# Side-chain preferences of a minibinder against a bacterial nucleotidyltransferase domain

The target is a bacterial protein containing a polymerase beta nucleotidyltransferase domain, and the sequence used may cover only one domain of it.

Target sequence: MVDKKIVAKVKFFIHKLEKSGLDISSAYFYGSCVSGNAKSHSDIDVAIISKGFTGDIAKDIKTILPALKEADSKIETVRFRPDDFRDENPLVWEIKNKGVRVF

The binder is a helical miniprotein of 74 residues.

Starting design: MSKRRRARYALVNALNKGITLSKERARRLIRKEGRRYGASEEAIREAVAIKEDSSSLEDLSRRIRELLREVERQ

The predicted pose of the binder on its target:
Amino acid sequence: MVDKKIVAKVKFFIHKLEKSGLDISSAYFYGSCVSGNAKSHSDIDVAIISKGFTGDIAKDIKTILPALKEADSKIETVRFRPDDFRDENPLVWEIKNKGVRVF
Amino acid sequence: MSKRRRARYALVNALNKGITLSKERARRLIRKEGRRYGASEEAIREAVAIKEDSSSLEDLSRRIRELLREVERQ
């Protein structure tokens, strides 16, 4: 189970992304915060799936940075276009099978 | 998917997550994820070099995409 304070922070972040015009298909918690290994210093691992991402990592990071700075510096993102959110990628498999959907 | 392909994919994923990390944190992440999926030490060193030797965010992004394309061509 993901901590309610962490859930609130990530929902705020996603809300800010949507207000900036990003069309979000889905978002997931994954990694240590869903495996029960999270500590107070742990990053909050969030996957975001959106048609608005270009696949150019530099551009896509710039798209999310303003919302990220407003939310929490501990949020670490991975970004996917829907077409790239496929099980052949072992991280995608992990997110789908062990993650917790937040959006 | 072959073991080699999964390991290389894992390195791409680690590079993508590590793009916003310090070189030290990214190196640890790349090593951890590469070893988790059985990447050779040579492949891990090459991935670390991609992060450490890139001259800009754009250069790093381009090199990561090139590695991904190689993985997908298998």

The site spans the target's helical residues Ile57, Ala58, Ile61 and Lys62, a strand surface around Asp45 and Glu76 to Arg79, and a loop-to-helix stretch from Glu88 to Glu94. All structures and binding effects described here come from computation, not experiment. Each mutant alters the binder and is compared with the working design, the best one up to that point.

## Contacts with the target's helices

The first mutant changes Ala10 to Tyr in binder helix 1, where the alanine only grazes target Pro90. Computed binding goes down. The tyrosine packs against target Pro90 and Leu91 and hydrogen-bonds to Glu94 and the Pro90 backbone, but binder Tyr37 loses Pro90, and binder Met1 and Tyr9 lose Glu88. The ring probably makes its contacts by displacing its neighbors.

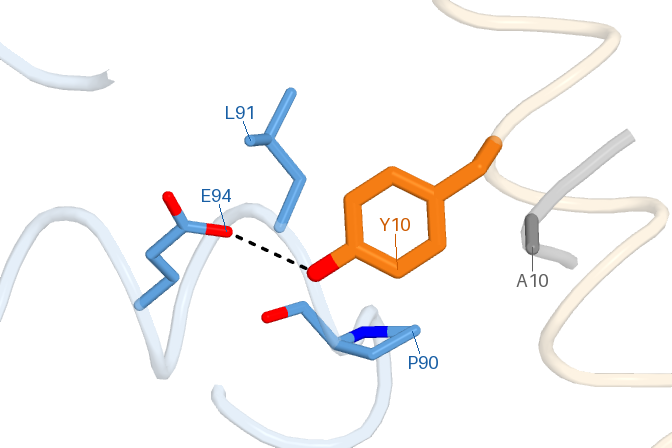
Ala10 to Tyr beside target Pro90, Leu91 and Glu94, with the old side chain in gray, the new one in orange and target residues in blue. Each close-up shows one of several predicted models, with close polar atoms joined by dashes; the text goes by what most predictions agree on, which may be fewer bonds.

In helix 4, Glu58 to Ile replaces a residue that packs against target Ala58 and forms a salt bridge with Lys62. The result is a predicted loss. Isoleucine finds no stable partner, and although binder Thr20 gains a hydrogen bond to target Glu76, this apparently does not make up for the missing contacts.

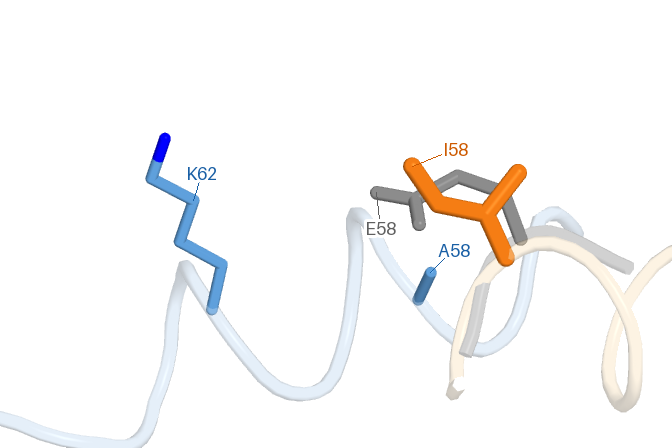
Glu58 to Ile, shown with target Ala58 and Lys62.

## Helix 1 and the strand surface

Two helix 1 mutations come together in Tyr9 to Lys and Lys17 to Leu. The tyrosine lies against target Glu88, Asn89 and Pro90, and the original lysine pairs with target Asp45. Computed binding falls sharply. The complex cannot be modelled with confidence, so the new contacts are unknown. Losing both an aromatic surface and a charge pair could be responsible, but their shares cannot be separated.

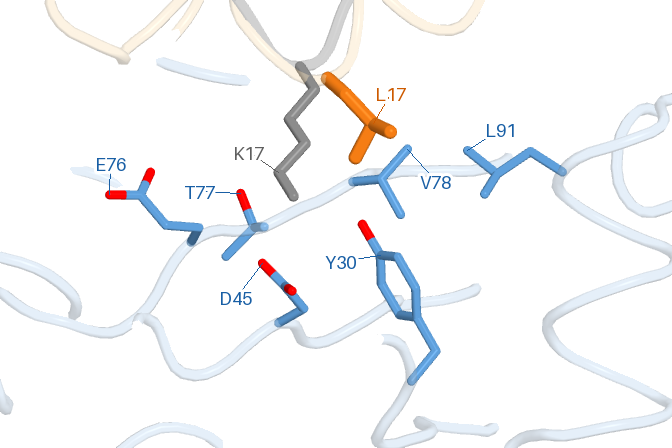
Lys17 to Leu, with target Tyr30, Asp45, Glu76, Val78 and Leu91 nearby.

Lys17 to Asn changes only the residue paired with target Asp45. Computed binding goes down, and again the binder's placement is uncertain. A short, neutral amide may simply be unable to reach the surface that lysine does.

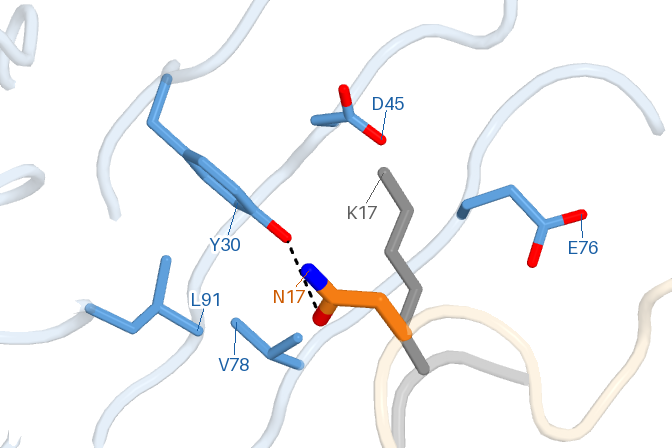
Lys17 to Asn, shown with target Tyr30, Asp45, Val78 and Leu91.

Lys17 to Arg is another substitution for the same partner of target Asp45. It brings a large predicted gain, and this mutant becomes the working design. Arginine packs against target Tyr30, Val78 and Leu91, while binder Thr20 and Leu21 pick up Glu76 and binder Leu57 picks up Ile61. Since the charge is unchanged, the longer reach and flat guanidinium group probably seat the binder better. Later models also show Arg17 hydrogen-bonded to Tyr30 and paired with Asp45.

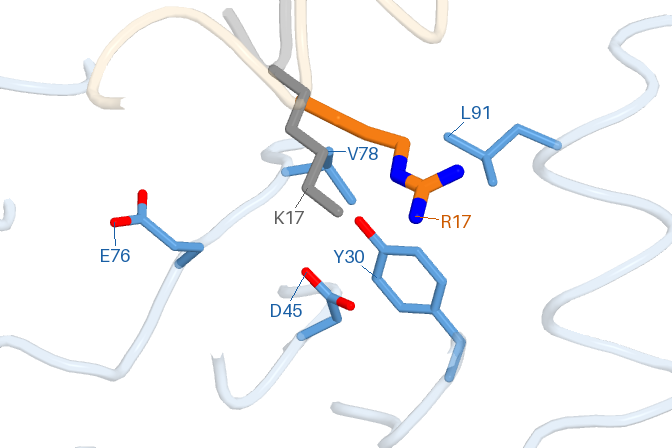
Lys17 to Arg among target Tyr30, Asp45, Val78 and Leu91.

## The Pro90 patch and the flanking contacts

Tyr37 to Ala, in helix 2, replaces a ring that rests on target Pro90. Computed binding goes down. Alanine makes no lasting contact, and the mutant fares worse even though binder Arg36 is no longer near the like charge of target Lys98. Aromatic rings pack well against proline, and that packing seems to matter here.

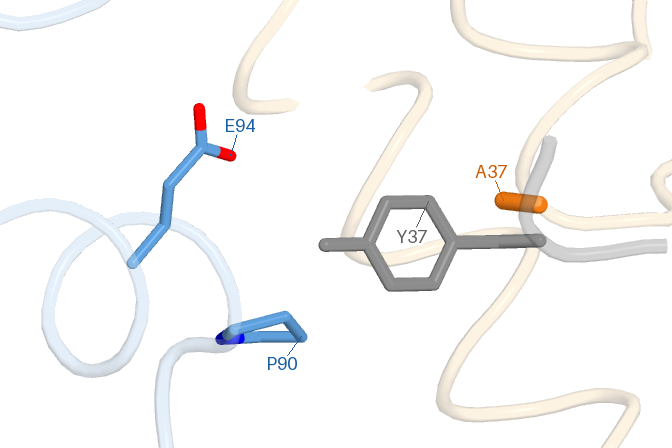
Tyr37 to Ala, shown with target Pro90 and Glu94.

The next mutant combines Tyr9 to His with Arg25 to Ile. Tyr9 covers target Glu88, Asn89 and Pro90, whereas Arg25 in helix 2 only brushes target Asp43 in this model. The pair gives a predicted loss. Histidine hydrogen-bonds to Asn89 and packs against it and Pro90 but misses Glu88, and isoleucine has no persistent contact. Either the smaller ring or the lost positive charge could account for the result.

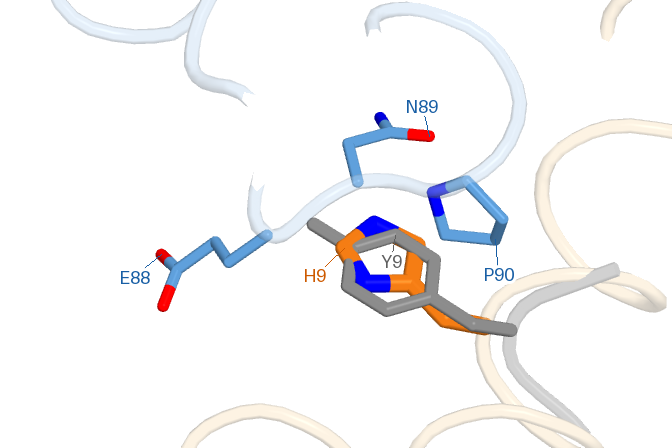
Tyr9 to His beside target Glu88, Asn89 and Pro90.

Leu21 to Ile and Ser61 to Ala are also made together. Leu21, in the loop after helix 1, leans on target Glu76, while Ser61 in helix 4 packs against target Ile57 and Ala58 and hydrogen-bonds to the Ala58 backbone. Computed binding is about the same, and neither mutation is kept. Both new residues preserve the packing, although the hydrogen bond goes and binder Ile19 loses Ile57. The serine hydroxyl appears dispensable in this combination.

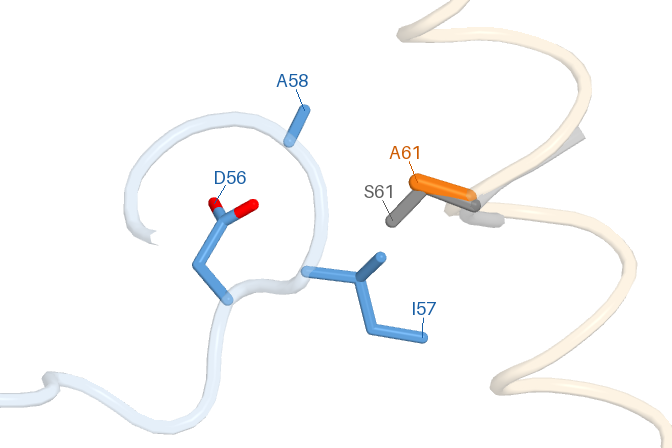
Ser61 to Ala, shown with target Asp56, Ile57 and Ala58.

Leu21 to Ser puts a small polar residue in place of the leucine against target Glu76. There is no clear predicted change, so leucine stays. Serine hydrogen-bonds to Glu76, and binder Thr20 gains packing with target Ile61. The loop position seems able to trade a nonpolar contact for a polar one.

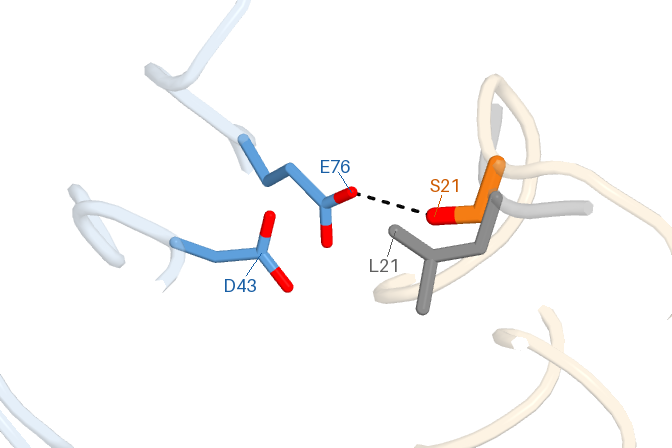
Leu21 to Ser near target Asp43 and Glu76.

Tyr9 to Trp enlarges the ring lying over target Glu88, Asn89 and Pro90. Computed binding holds roughly level, and the working design retains tyrosine. Tryptophan packs against Asn89 and Pro90 but not Glu88, suggesting that the patch accepts the larger ring without rewarding its size.

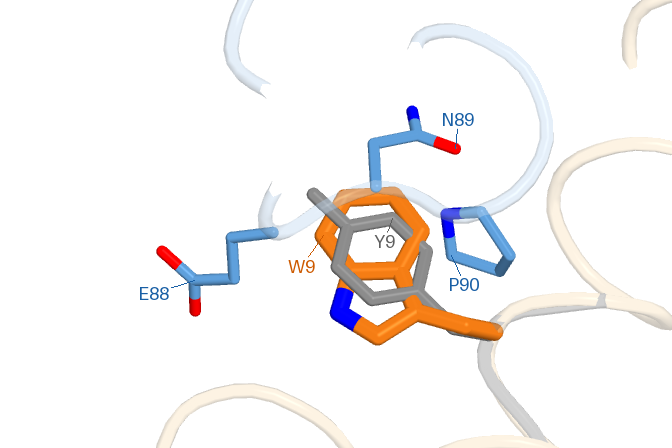
Tyr9 to Trp over target Glu88, Asn89 and Pro90.

## The end of helix 1

Asn16 to Asp alters a residue that, in the working design, hydrogen-bonds to target Arg79. Computed binding goes up, and the mutation is carried forward alongside Arg17. Aspartate forms a salt bridge with Arg79. The two side chains are nearly identical in shape, so the likely benefit is a charge pair that needs little rearrangement.

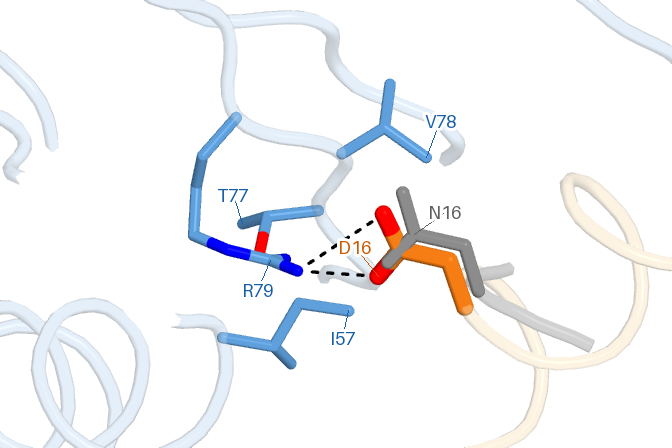
Asn16 to Asp, shown with target Ile57, Thr77, Val78 and Arg79.

Arg17 to Ile replaces the side chain that packs against and hydrogen-bonds to target Tyr30 and pairs with Asp45. A predicted loss follows. Isoleucine touches only target Val78, and binder Thr20 exchanges its hydrogen bond to Glu76 for packing against Ile61. A new salt bridge from binder Arg25 to Glu76 does not compensate. The short, branched side chain probably fills too little of the space arginine occupied.

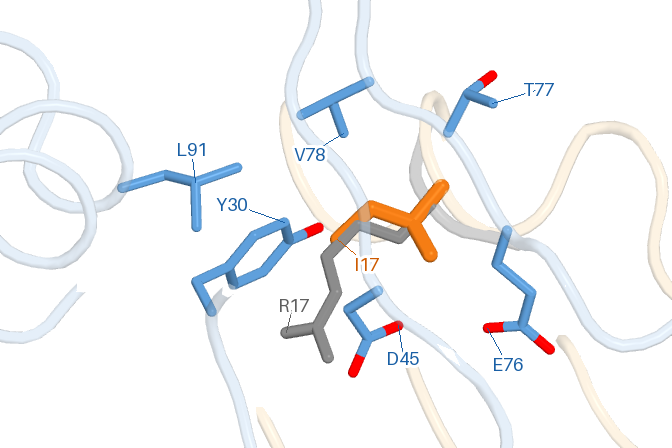
Arg17 to Ile among target Tyr30, Asp45, Glu76 and Val78.

Arg17 to Met is combined with Glu58 to Phe, changing the partner of target Tyr30 and Asp45 as well as the partner of target Lys62. Computed binding is essentially unchanged, and the pair is not adopted. Methionine packs against target Leu91, and phenylalanine makes only glancing contact with Ala58. The contacts do not explain why losing these salt bridges costs so little. Methionine's long, flexible chain may partly stand in for arginine, but neither mutation is tested alone.

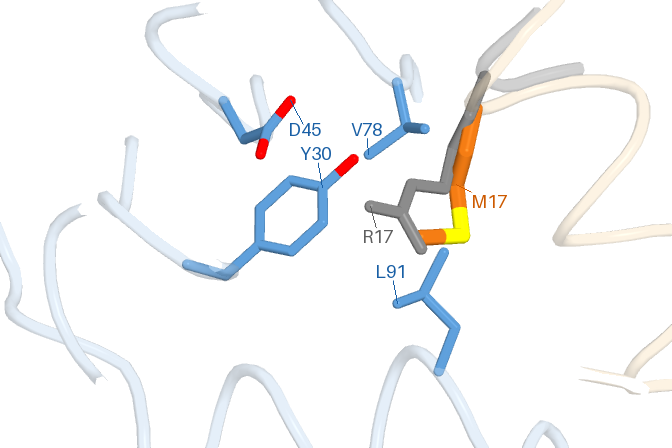
Arg17 to Met, shown with target Tyr30, Asp45, Val78 and Leu91.

## Helices 1 and 4 across the site

Tyr9 to Trp returns, now with Arg65 to Gln. In the current model Tyr9 rests on target Asn89 and Pro90, and Arg65 in helix 4 skims target Gly55 and Asp56. This mutant shows a predicted gain, and both mutations enter the working design. Tryptophan extends to Glu88, while glutamine packs against target Ile57 and hydrogen-bonds to its backbone; binder Ile19 loses Ile57. The earlier neutral result for Trp9 hints at a role for Gln65, but it came before Asp16 was added, so the credit stays with the pair.

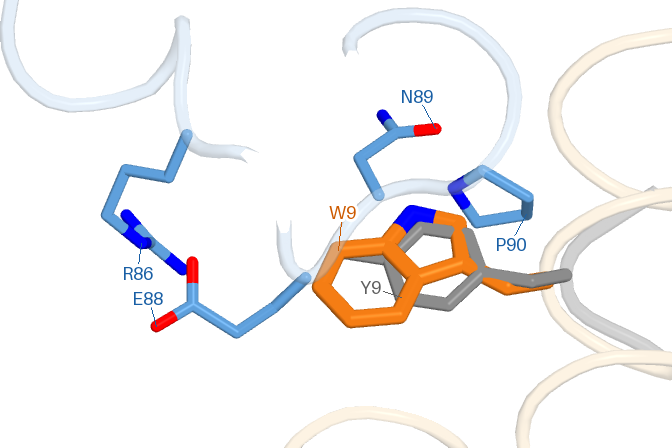
Tyr9 to Trp beside target Arg86, Glu88, Asn89 and Pro90.

Asn13 to Tyr changes a helix 1 residue that hydrogen-bonds to target Asn89 and packs against Leu91. Computed binding drops steeply. Tyrosine keeps both partners, yet binder Met1 moves from Glu88 to Pro90, Arg6 loses Pro90 and Trp9 loses Glu88. New contacts from binder Arg17 to Glu76 and Thr20 to Ile61 also suggest a shift, as though the ring were too bulky for helix 1 to keep its seat.

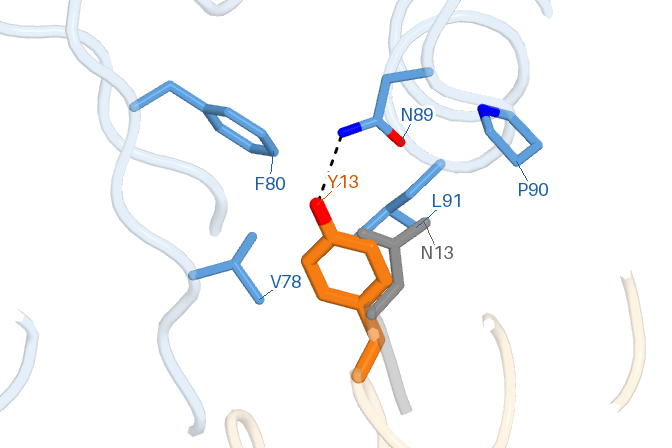
Asn13 to Tyr, shown with target Val78, Phe80, Asn89 and Leu91.

Another mutant pairs Asn13 to Tyr with Trp9 to Tyr, replacing the partner of target Asn89 and Leu91 together with the ring over Glu88 to Pro90. The predicted loss is large. Tyr13 still contacts Asn89 and Leu91, but Tyr9 touches only Pro90, and binder Arg17 leaves Tyr30 and pairs with Glu76. A smaller ring one turn away does not rescue Tyr13, which suggests that the trouble lies at position 13 itself.

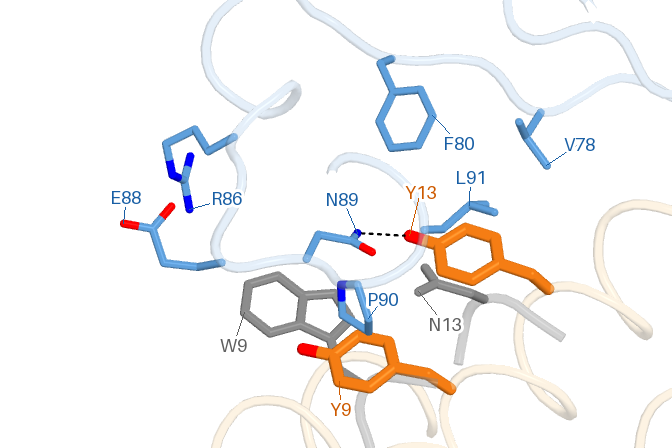
Asn13 to Tyr and Trp9 to Tyr, with target Glu88, Asn89, Pro90 and Leu91.

Arg17 to Phe places an aromatic ring where arginine engages target Tyr30, Asp45 and Leu91. Computed binding goes down by a wide margin. Phenylalanine packs against Asp45, Glu76 and Val78, and binder Leu21 loses Glu76. A rigid, nonpolar ring pressed against carboxylates probably shields them from water without offering any polar partner.

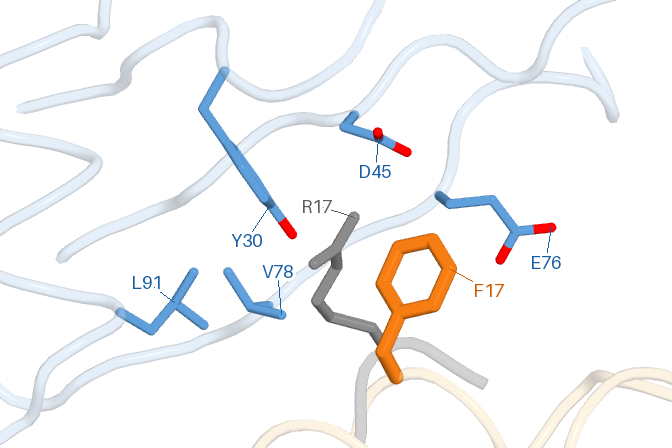
Arg17 to Phe among target Tyr30, Asp45, Glu76 and Val78.

Asp16 to Arg reverses the charge of the residue paired with target Arg79. Computed binding stays about level, and aspartate is retained. Arginine packs against target Val78 and Phe80 and hydrogen-bonds to the Arg79 backbone, while binder Ile19 and Thr20 gain Ile57 and Ile61, respectively, and Arg6 loses Pro90. These new contacts plausibly offset the salt bridge, so a negative charge is not the only option here.

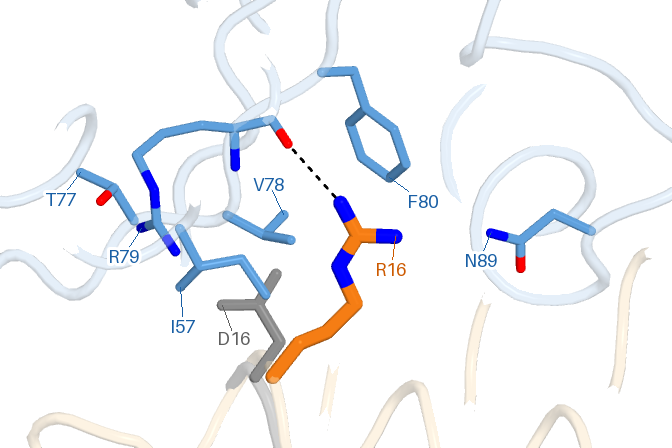
Asp16 to Arg, shown with target Val78, Arg79 and Phe80.

Ile64 to Tyr enlarges a helix 4 residue that packs against target Ile57. The outcome is a predicted loss, and isoleucine stays. Tyrosine still touches Ile57, and binder Ile19, Thr20 and Ser61 gain contacts nearby, but Arg17 loses its polar bonds to Tyr30 and Asp45 and Arg6 loses Pro90. The added bulk may tilt the binder and loosen helix 1.

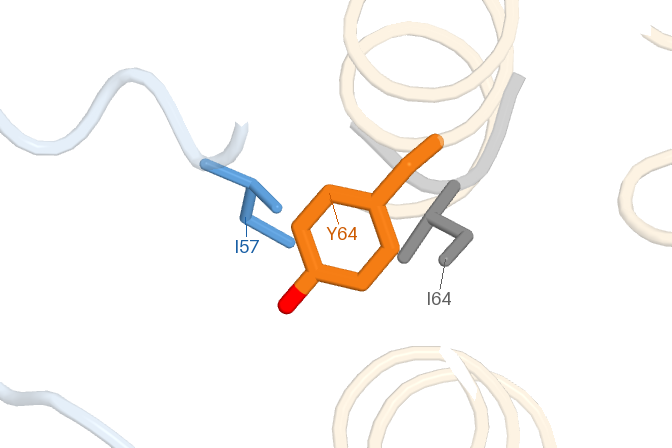
Ile64 to Tyr against target Ile57.

## The assembled interface

The best design carries Tyr9 to Trp, Asn16 to Asp, Lys17 to Arg and Arg65 to Gln. It shows a large predicted gain over the starting design, and its interface is modelled with confidence.

Final design: MSKRRRARWALVNALDRGITLSKERARRLIRKEGRRYGASEEAIREAVAIKEDSSSLEDLSRRIQELLREVERQ

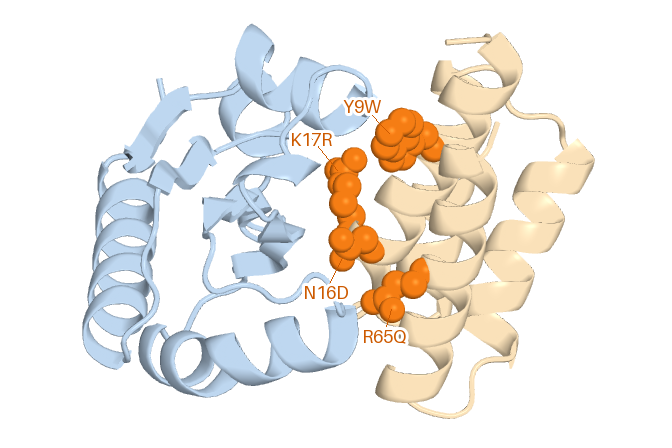
The whole final complex, with the target in pale blue, the binder in pale orange and side chains that differ from the start as orange spheres.

## What the target wants from a binder

The predictions place helix 1 at the heart of the interface. They favor arginine at binder position 17, long enough to pack against target Tyr30 and Leu91 while pairing with Asp45. Lysine, asparagine, isoleucine and phenylalanine all fare worse in their comparisons, and methionine holds level in a double mutant. At position 16, aspartate facing target Arg79 is preferred over asparagine, with arginine doing about as well through different contacts.

Around target Pro90, the predictions favor aromatic rings at binder positions 9 and 37, with compact neighbors: alanine at 10 and asparagine at 13. On helix 4, they support isoleucine at 64 against target Ile57 and glutamine at 65, the latter tested only with Trp9. Glutamate at 58, facing target Lys62, is preferred over isoleucine, while positions 21 and 61 appear tolerant of the substitutions tried.

The changes to avoid are tyrosine at binder positions 10, 13 or 64, phenylalanine or a short side chain at 17, and removal of the ring at 37. In these models, a larger residue can keep or add contacts of its own and still lower computed binding, probably by unsettling the rest of the interface.